Editing a two-helix minibinder against a HEAT repeat protein

The target, a HEAT repeat domain-containing protein from Pseudomonas xanthosomatis: MKADQCGQGSMDEKIIKEFLRWIGETECSGWNEYYSEQVAKGLLPKFSSAEWIWLEQHIKTQPDYWVQRCVAALGDSRAPEGIPILKALLSSSNFDTQIMAASELDWSEAPIEEEYFSTVENILFRLPNEDHHLYPEIINLLKKSNPAQH

The starting design, a 65-residue minibinder: MIKKLLKEMKEVKEFIIRLFKKKKEEYGLDDDKVDGIIIWLMFLFARQMRKIIERYEKEEEKEKK

Here is the predicted structure of the unmutated complex.
């Protein structure tokens, strides 16, 4: 019993195929809160380390709509494995993705490190001042990351 | 509390309308892009409504002693 299999399980291709089908293949494919909830509660709990590693890499090459749908599902799932993915997306090249990632991070109630303070502050700075009250989750996330709050 | 909720819902509606105008300008009048924008905006509206409602429910729970 010396050699075990690899330390990681093999990727479950059926779970990945189903995930891809629910997220959709075009921005015109159906998407709503039900789809997000089905991904978050029906598929993401079935992900092992292999699927989470795959998602973290795959999302880097996907179009913005696909990434944003994943962000929503990750927020709904509150899976700890999704938190690093959301944190990385705070620096996305797409500003809408940055906004959504910040909102979902706060919504997940996960802790956030001081190193993200300037990134989240920049997101708020780039939003029109008159719209800031529409983003209480981002304001709260900024407070959570600030070591000098209150 | 109900008046505060209704005000927030109206503000989200107005915000979604502004986003639609922005996306329409960015994409032009391509039918496939318009469909994608509509799907996305309907999702955003629903998600913002859910977050507003959940915040309101949390505030009510805190006020119950």
């Amino acid at each position: 019993m010396k050699a075990d299999q690899c330390g990681q399980g093999s990727m479950d291709e059926k779970i990945i195929k189903e995930f891809l089908r629910w997220i959709g293949e075009t921005e015109c494919s159906g998407w709503n809160e039900y789809y997000s909830e089905q991904v978050a509660k029906g598929l993401l709990p079935k992900f092992s380390s292999a699927e989470w590693i795959w998602l973290e890499q795959h999302i880097k090459t996907q179009p913005d709509y696909w990434v944003q749908r994943c962000v929503a599902a990750l927020g709904d799932s509150r899976a700890p494995e999704g938190i690093p993915i959301l944190k990385a997306l705070l620096s996305s090249s797409n500003f809408d993705t940055q906004i959504m990632a910040a909102s979902e991070l706060d919504w997940s109630e996960a802790p956030i490190e001081e190193e993200y303070f300037s990134t989240v502050e920049n997101i708020l700075f780039r939003l029109p001042n008159e719209d800031h009250h529409l983003y209480p989750e981002i304001i709260n996330l900024l407070k959570k990351s600030n070591p000098a709050q209150h | 509390m109900i008046k505060k909720l209704l005000k927030e819902m109206k503000e989200v509606k107005e915000f979604i309308i502004r986003l639609f105008k922005k996306k329409k300008e960015e994409y032009g009048l391509d039918d496939d892009k318009v469909d994608g924008i509509i799907i996305w905006l309907m999702f955003l509206f629903a998600r913002q409504m859910r977050k507003i409602i959940e915040r309101y429910e949390k505030e009510e729970e805190k006020e119950k002693k």

The site was mostly helical and rich in acidic residues. The binder's second helix ran from the target's loop around C28 and W31, past A72 and the acidic E33, D76 and E104, to W107. Its first helix met the target's D96 and the stretch from D131 to Y135.

All structures and binding effects here came from computation, and none was measured in an experiment. Each trial edited the binder's best version so far, called the current lead, and was compared with it.

Trial 1. With F15H, in the first helix, the design was predicted to bind better. The phenylalanine had rested against the target's D131, L134 and Y135. Histidine kept the L134 contact and added a hydrogen bond to Y135, so a ring with polar atoms probably suited this partly polar patch. Elsewhere, the binder's W40 and F43 picked up packing against the target's W31 and M100, respectively, while its R55 lost a salt bridge. This design became the current lead.

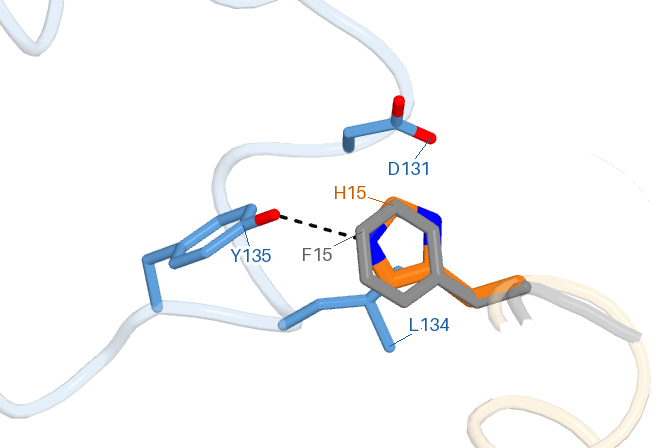
F15H beside the target's D131, L134 and Y135, with the old side chain in gray, the new one in orange and target residues in blue. Dashes in these pictures mark polar contacts in a single prediction; only those that persist from model to model count as bonds in the text.

Trial 2. L19I and K51R together made the modelled interaction stronger. Position 19, in the first helix, had no lasting contact with either side chain. In the second helix, R51 gave up the lysine's hydrogen bond to the target's S103 but kept the salt bridge to E104 and the packing on W107. Arginine's flat, charged end may suit an acid next to an aromatic ring, though the edits were not separated. Both were carried forward.

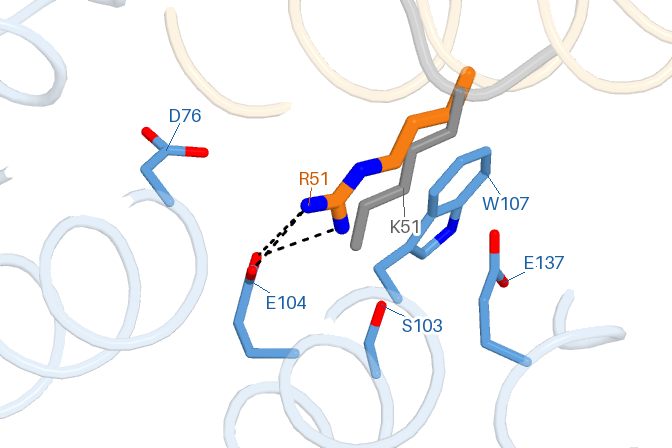
K51R with the target's D76, S103, E104, W107 and E137.

Trial 3. F43L, in the middle of the second helix, was expected to hurt badly. Phenylalanine had spread across the target's W31, N32, E33 and A72, whereas leucine reached only W31 and A72. The binder's nearby W40 also shifted, leaving the target's W31 and R69 for D96. Hydrophobicity alone was apparently not enough at a spot that the broad ring had filled, and F43 stayed.

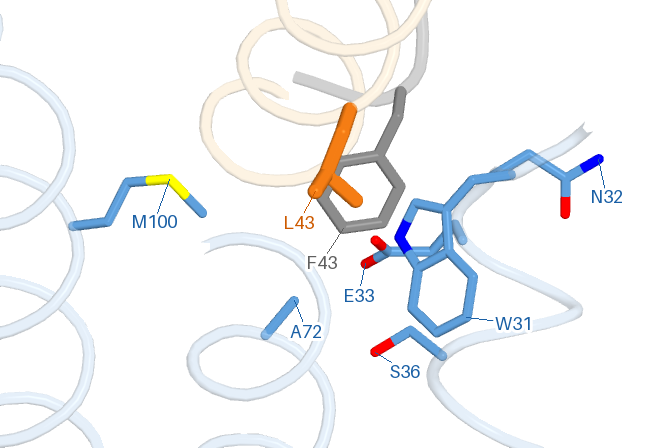
F43L among the target's W31, N32, E33, S36, A72 and M100.

Trial 4. The combination of I16Y, K24R and I37L outperformed the current lead in silico. None of these positions, in either helix, held a steady contact with the target before or after, and the binder's R47 lost a hydrogen bond to the target's S36. The contacts did not explain the gain, which may have come from within the binder's own fold. All three edits entered the current lead.

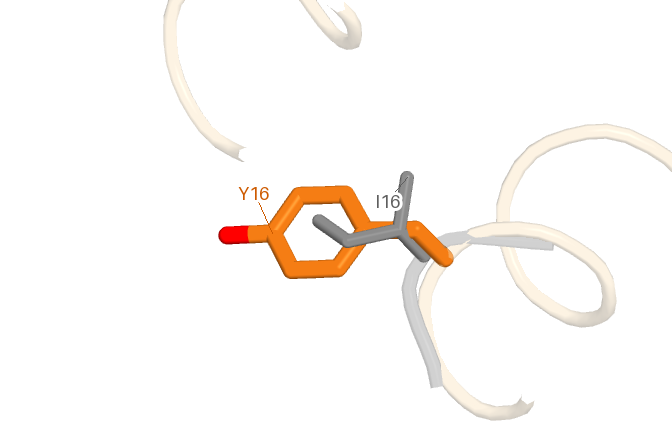
I16Y, with no target residue near enough to be drawn.

Trial 5. E8L, G36I and A46I left predicted binding about the same. L8 only brushed the target's H133 and L134, and position 46 stayed at the fringe of its E33. Isoleucine at 36 packed on the target's E27 and C28, which glycine had hardly reached, but the binder's D32 and I39 lost their packing on that loop. One set of contacts seemed to replace another, and the edits were not kept.

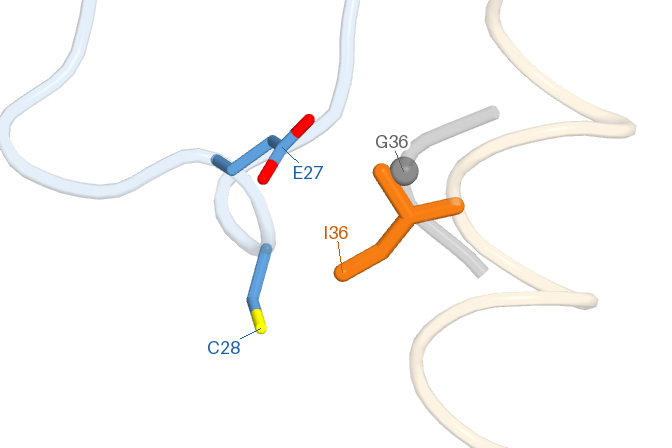
G36I next to the target's E27 and C28.

Trial 6. A design with W40Y, F43Y and R51F was predicted to bind much worse. Y40 hydrogen-bonded to the target's D96 but gave up tryptophan's packing on W31, R69 and M100. Y43 likewise gained a hydrogen bond, to the target's S36, and lost M100. F51 still lay against the target's W107 but could not form a salt bridge with E104. The new hydrogen bonds were probably poor payment for the lost packing and charge pairing, though no single edit could be blamed. All were discarded.

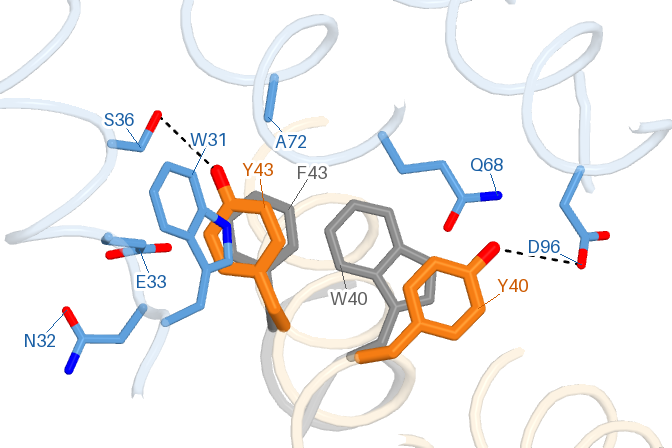
F43Y and W40Y with target residues including W31, S36, Q68 and D96.

Trial 7. K23R, in the first helix, made no real difference to the modelled interaction. Arginine formed the same salt bridge to the target's D96 that lysine had, suggesting that either positive side chain could serve. The current lead kept K23.

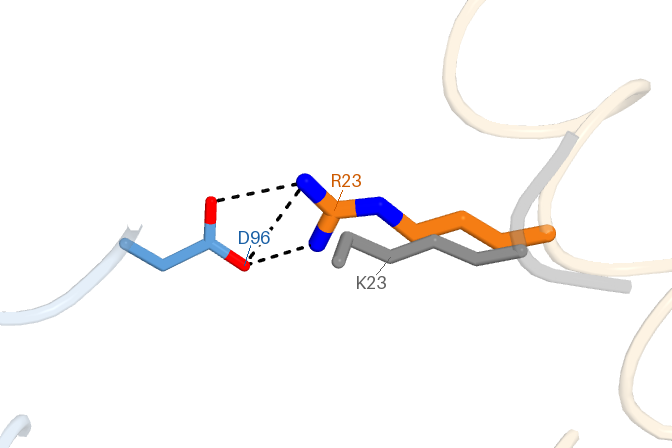
K23R beside the target's D96.

Trial 8. With E8L and K22E, the design performed about as well as the current lead in silico. L8 again just grazed the target's H133 and L134, and position 22 had no regular partner with either charge. The binder's R55 regained its salt bridge to the target's E137, without evident benefit. Both first-helix positions appeared tolerant, and neither edit was adopted.

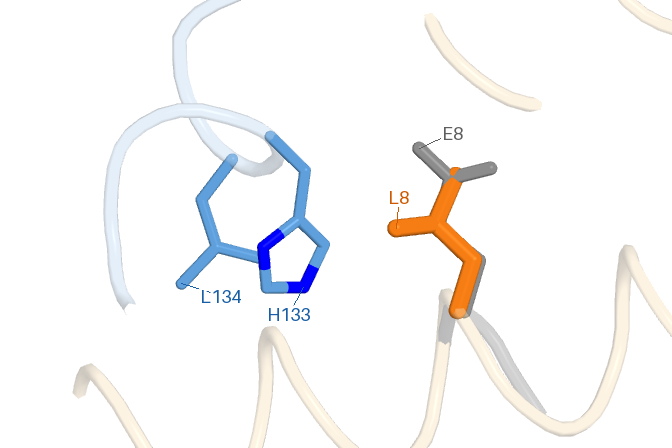
E8L near the target's H133 and L134.

Trial 9. The modelled interaction got far weaker with F43V and K58L. Valine touched the target's W31 and N32 but fell short of E33, A72 and M100, and the binder's W40 again came away from the target's W31 and R69. Position 58 lost only a glancing contact with the target's W107. Given the result with leucine, the missing ring at 43 was the likelier cause. The pair was dropped.

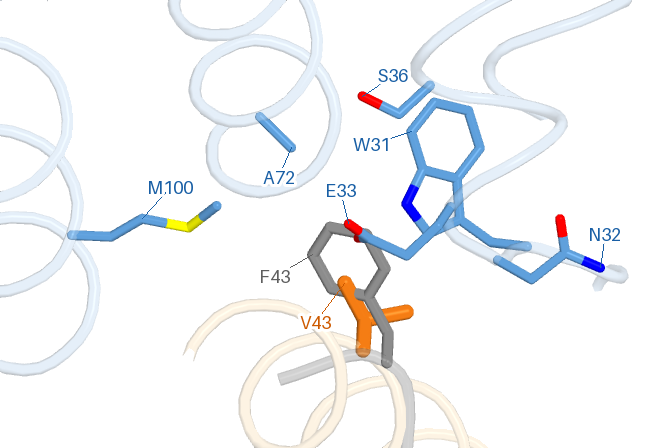
F43V with the target's W31, N32, E33, S36, A72 and M100.

Trial 10. E26K, K33E and Q48A were expected neither to help nor to hurt overall. Position 26 had no stable contact, and the binder's residue 33 only skimmed the target's E27 whichever charge it carried. Alanine at 48 removed a hydrogen bond to the backbone of the target's L134, and the binder's R18 lost its salt bridge to the target's D131. Those polar links seemed dispensable in this combination. The current lead stood.

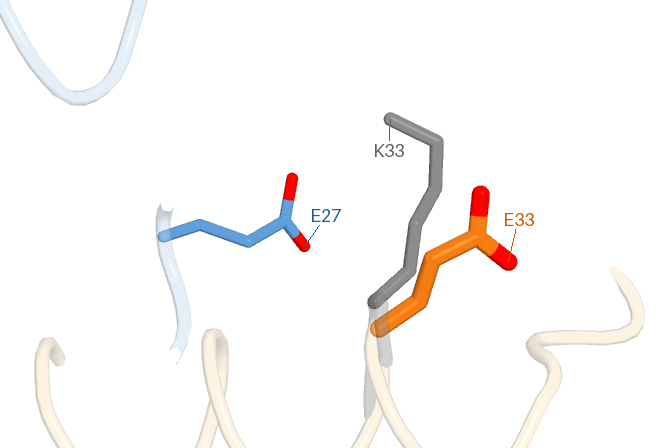
The binder's K33E beside the target's E27.

Trial 11. Predicted binding was essentially unchanged by K64N. This position, at the far end of the second helix, engaged the target with neither lysine nor asparagine, so there was probably little to gain or lose. The edit was not retained.

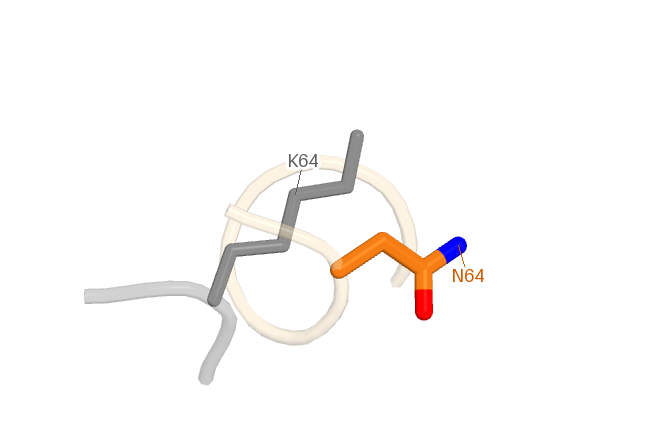
K64N, with no target residue close enough to appear.

Trial 12. R47I, R51Y and E54P underperformed in silico by a wide margin. The variant could not be placed reliably on the target, so its contacts were unknown. In the current lead, R47 formed salt bridges with the target's E33, D76 and E104 and hydrogen-bonded to the backbone of A72, while R51 also paired with E104. The edits removed both charges and put a proline, which tends to break helices, into the second helix. Any of these could have contributed, and none was kept.

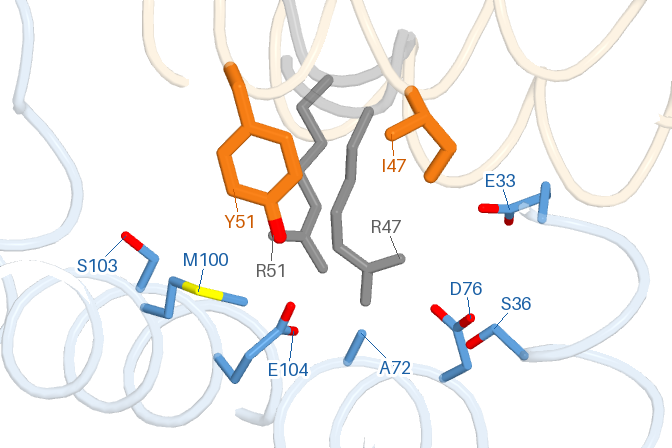
R47I and R51Y with target residues including E33, A72, D76 and E104.

Trial 13. The pair R50N and R51K was predicted to bind worse. Neutral, shorter N50 lost the salt bridge to the target's E33 and was left at the edge of that residue. K51 kept the target's E104 and W107 and restored the hydrogen bond to S103. The lost charge pair was a plausible cause, although the result also fitted the preference for arginine at 51 suggested by trial 2. Both arginines stayed.

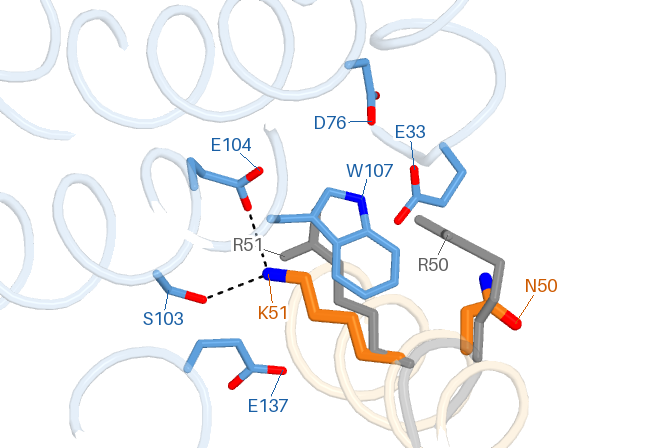
R51K and R50N with target residues including E33, S103, E104 and W107.

Trial 14. E11Q, H15L and R55I were expected to hurt greatly. No dependable bound arrangement emerged. In the current lead, E11 hydrogen-bonded to the target's H133, H15 packed along D131, L134 and Y135 with a hydrogen bond to Y135, and R55 lightly touched P136. Leucine could supply neither histidine's ring nor its hydrogen bond, which may have loosened the first helix's hold, but the other edits could also have mattered. The set was rejected.

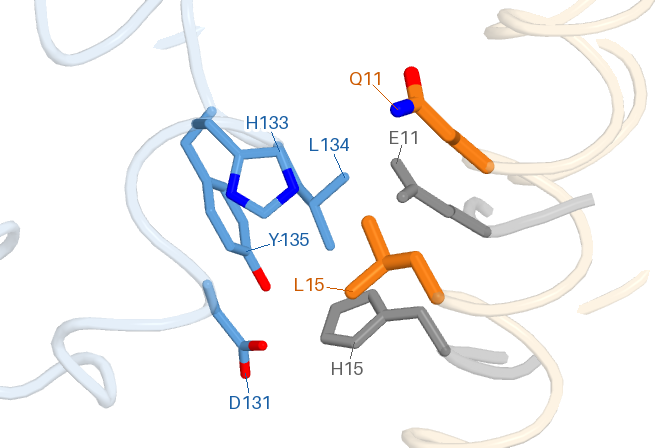
H15L and E11Q with the target's D131, H133, L134 and Y135.

Trial 15. K22E, K33Q and I39N weakened the modelled interaction. Positions 22 and 33 had little or no contact to lose. I39, early in the second helix, had packed on the target's C28 and W31, and asparagine replaced this with a hydrogen bond to the W31 backbone. The binder's D32 also left the target's C28, and its W40 left R69. Reduced packing around the loop was the likeliest explanation, and the edits were set aside.

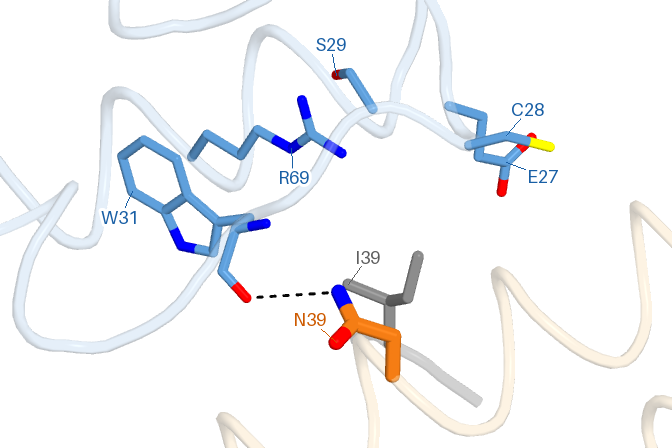
I39N with the target's E27, C28, S29, W31 and R69.

Trial 16. K33Q, G36I and I39N came out roughly level with the current lead in silico. Q33 again had no steady partner and N39 again bonded to the backbone of the target's W31, but now I36 packed on the target's E27 and C28. Comparison with trial 15 suggested that a hydrophobic side chain at 36 could make up for one lost at 39, though that trial had also included K22E. The current lead was unchanged.

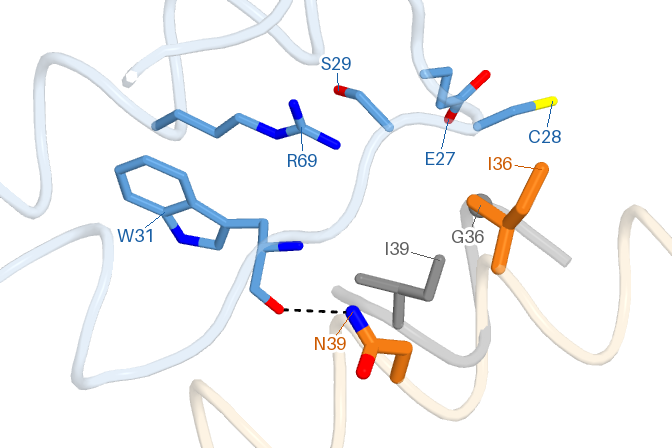
I39N and G36I beside the target's E27, C28, S29, W31 and R69.

Trial 17. With D35T, R47E and R50M, the design was predicted to bind far worse. Its position on the target was too uncertain to read contacts from. D35 had only grazed the target's C28, but R47 and R50 had both paired with its acidic patch. Glutamate at 47 would be expected to repel the target's E33, D76 and E104, and methionine at 50 offered no charge to offset that. None of the edits went forward.

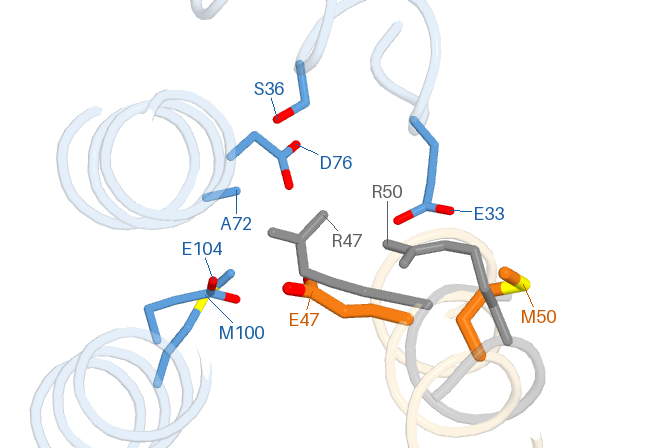
R47E and R50M, with the variant laid onto the earlier design's pose, near target residues including E33, D76 and E104.

Trial 18. E11D and D32E had no appreciable effect on predicted binding. The shorter D11 still hydrogen-bonded to the target's H133, and the longer E32 still packed on its C28. Both positions apparently accepted either acid, and the current lead kept its own.

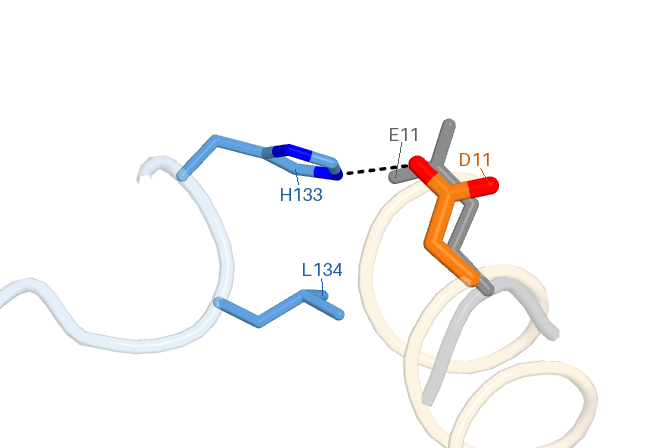
E11D near the target's H133 and L134.

Trial 19. E54D and R55Y, late in the second helix, made the modelled interaction much weaker. D54 packed on the target's W107, which glutamate had only brushed, while Y55 lost arginine's faint contact with the target's P136. These small shifts did not explain so large a drop. Aspartate's lower helix propensity or the loss of a positive charge near an acidic surface might have played a part. Neither edit was kept.

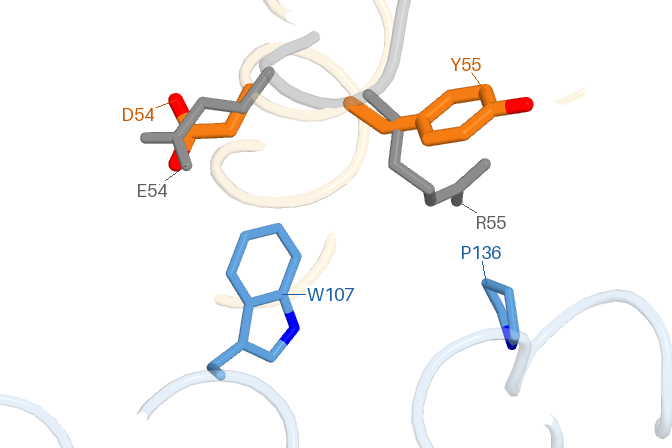
E54D and R55Y with the target's W107 and P136.

The best design overall came from trial 4 and carried F15H, I16Y, L19I, K24R, I37L and K51R. It was predicted to bind far better than the starting design, and its interface was modelled with confidence.

The final sequence: MIKKLLKEMKEVKEHYIRIFKKKREEYGLDDDKVDGLIIWLMFLFARQMRRIIERYEKEEEKEKK

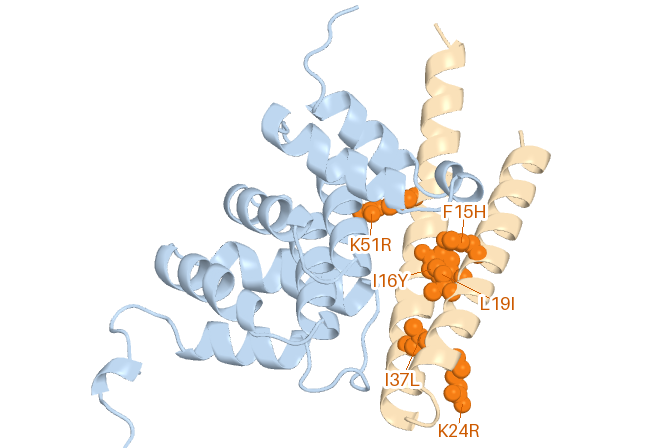
The final complex, with the target in pale blue, the binder in pale orange and side chains that differ from the start as orange spheres.

Against this target, the predictions favored a hydrophobic core on the binder's second helix. Phenylalanine at 43 had the clearest support, covering the target's W31, N32, E33, A72 and M100. Beside it, W40 spanned the target's W31, Q68, R69 and M100, and I39 packed against its C28 and W31.

They also favored positive charge next to that core, with arginine at 47 facing the target's E33, D76 and E104, at 50 facing E33, and at 51 reaching E104 and W107. That evidence came from combined edits. On the first helix, histidine at 15 was preferred over phenylalanine against the target's L134 and Y135, while either acid served at 11 and either lysine or arginine at 23.

The predictions argued against a smaller aliphatic residue at 43, against trading core packing for hydrogen bonds, and against neutralizing or reversing the arginines at the acidic patch. They also suggested caution at 54 and 55, where every variant scored poorly in the models despite the light contacts these positions made.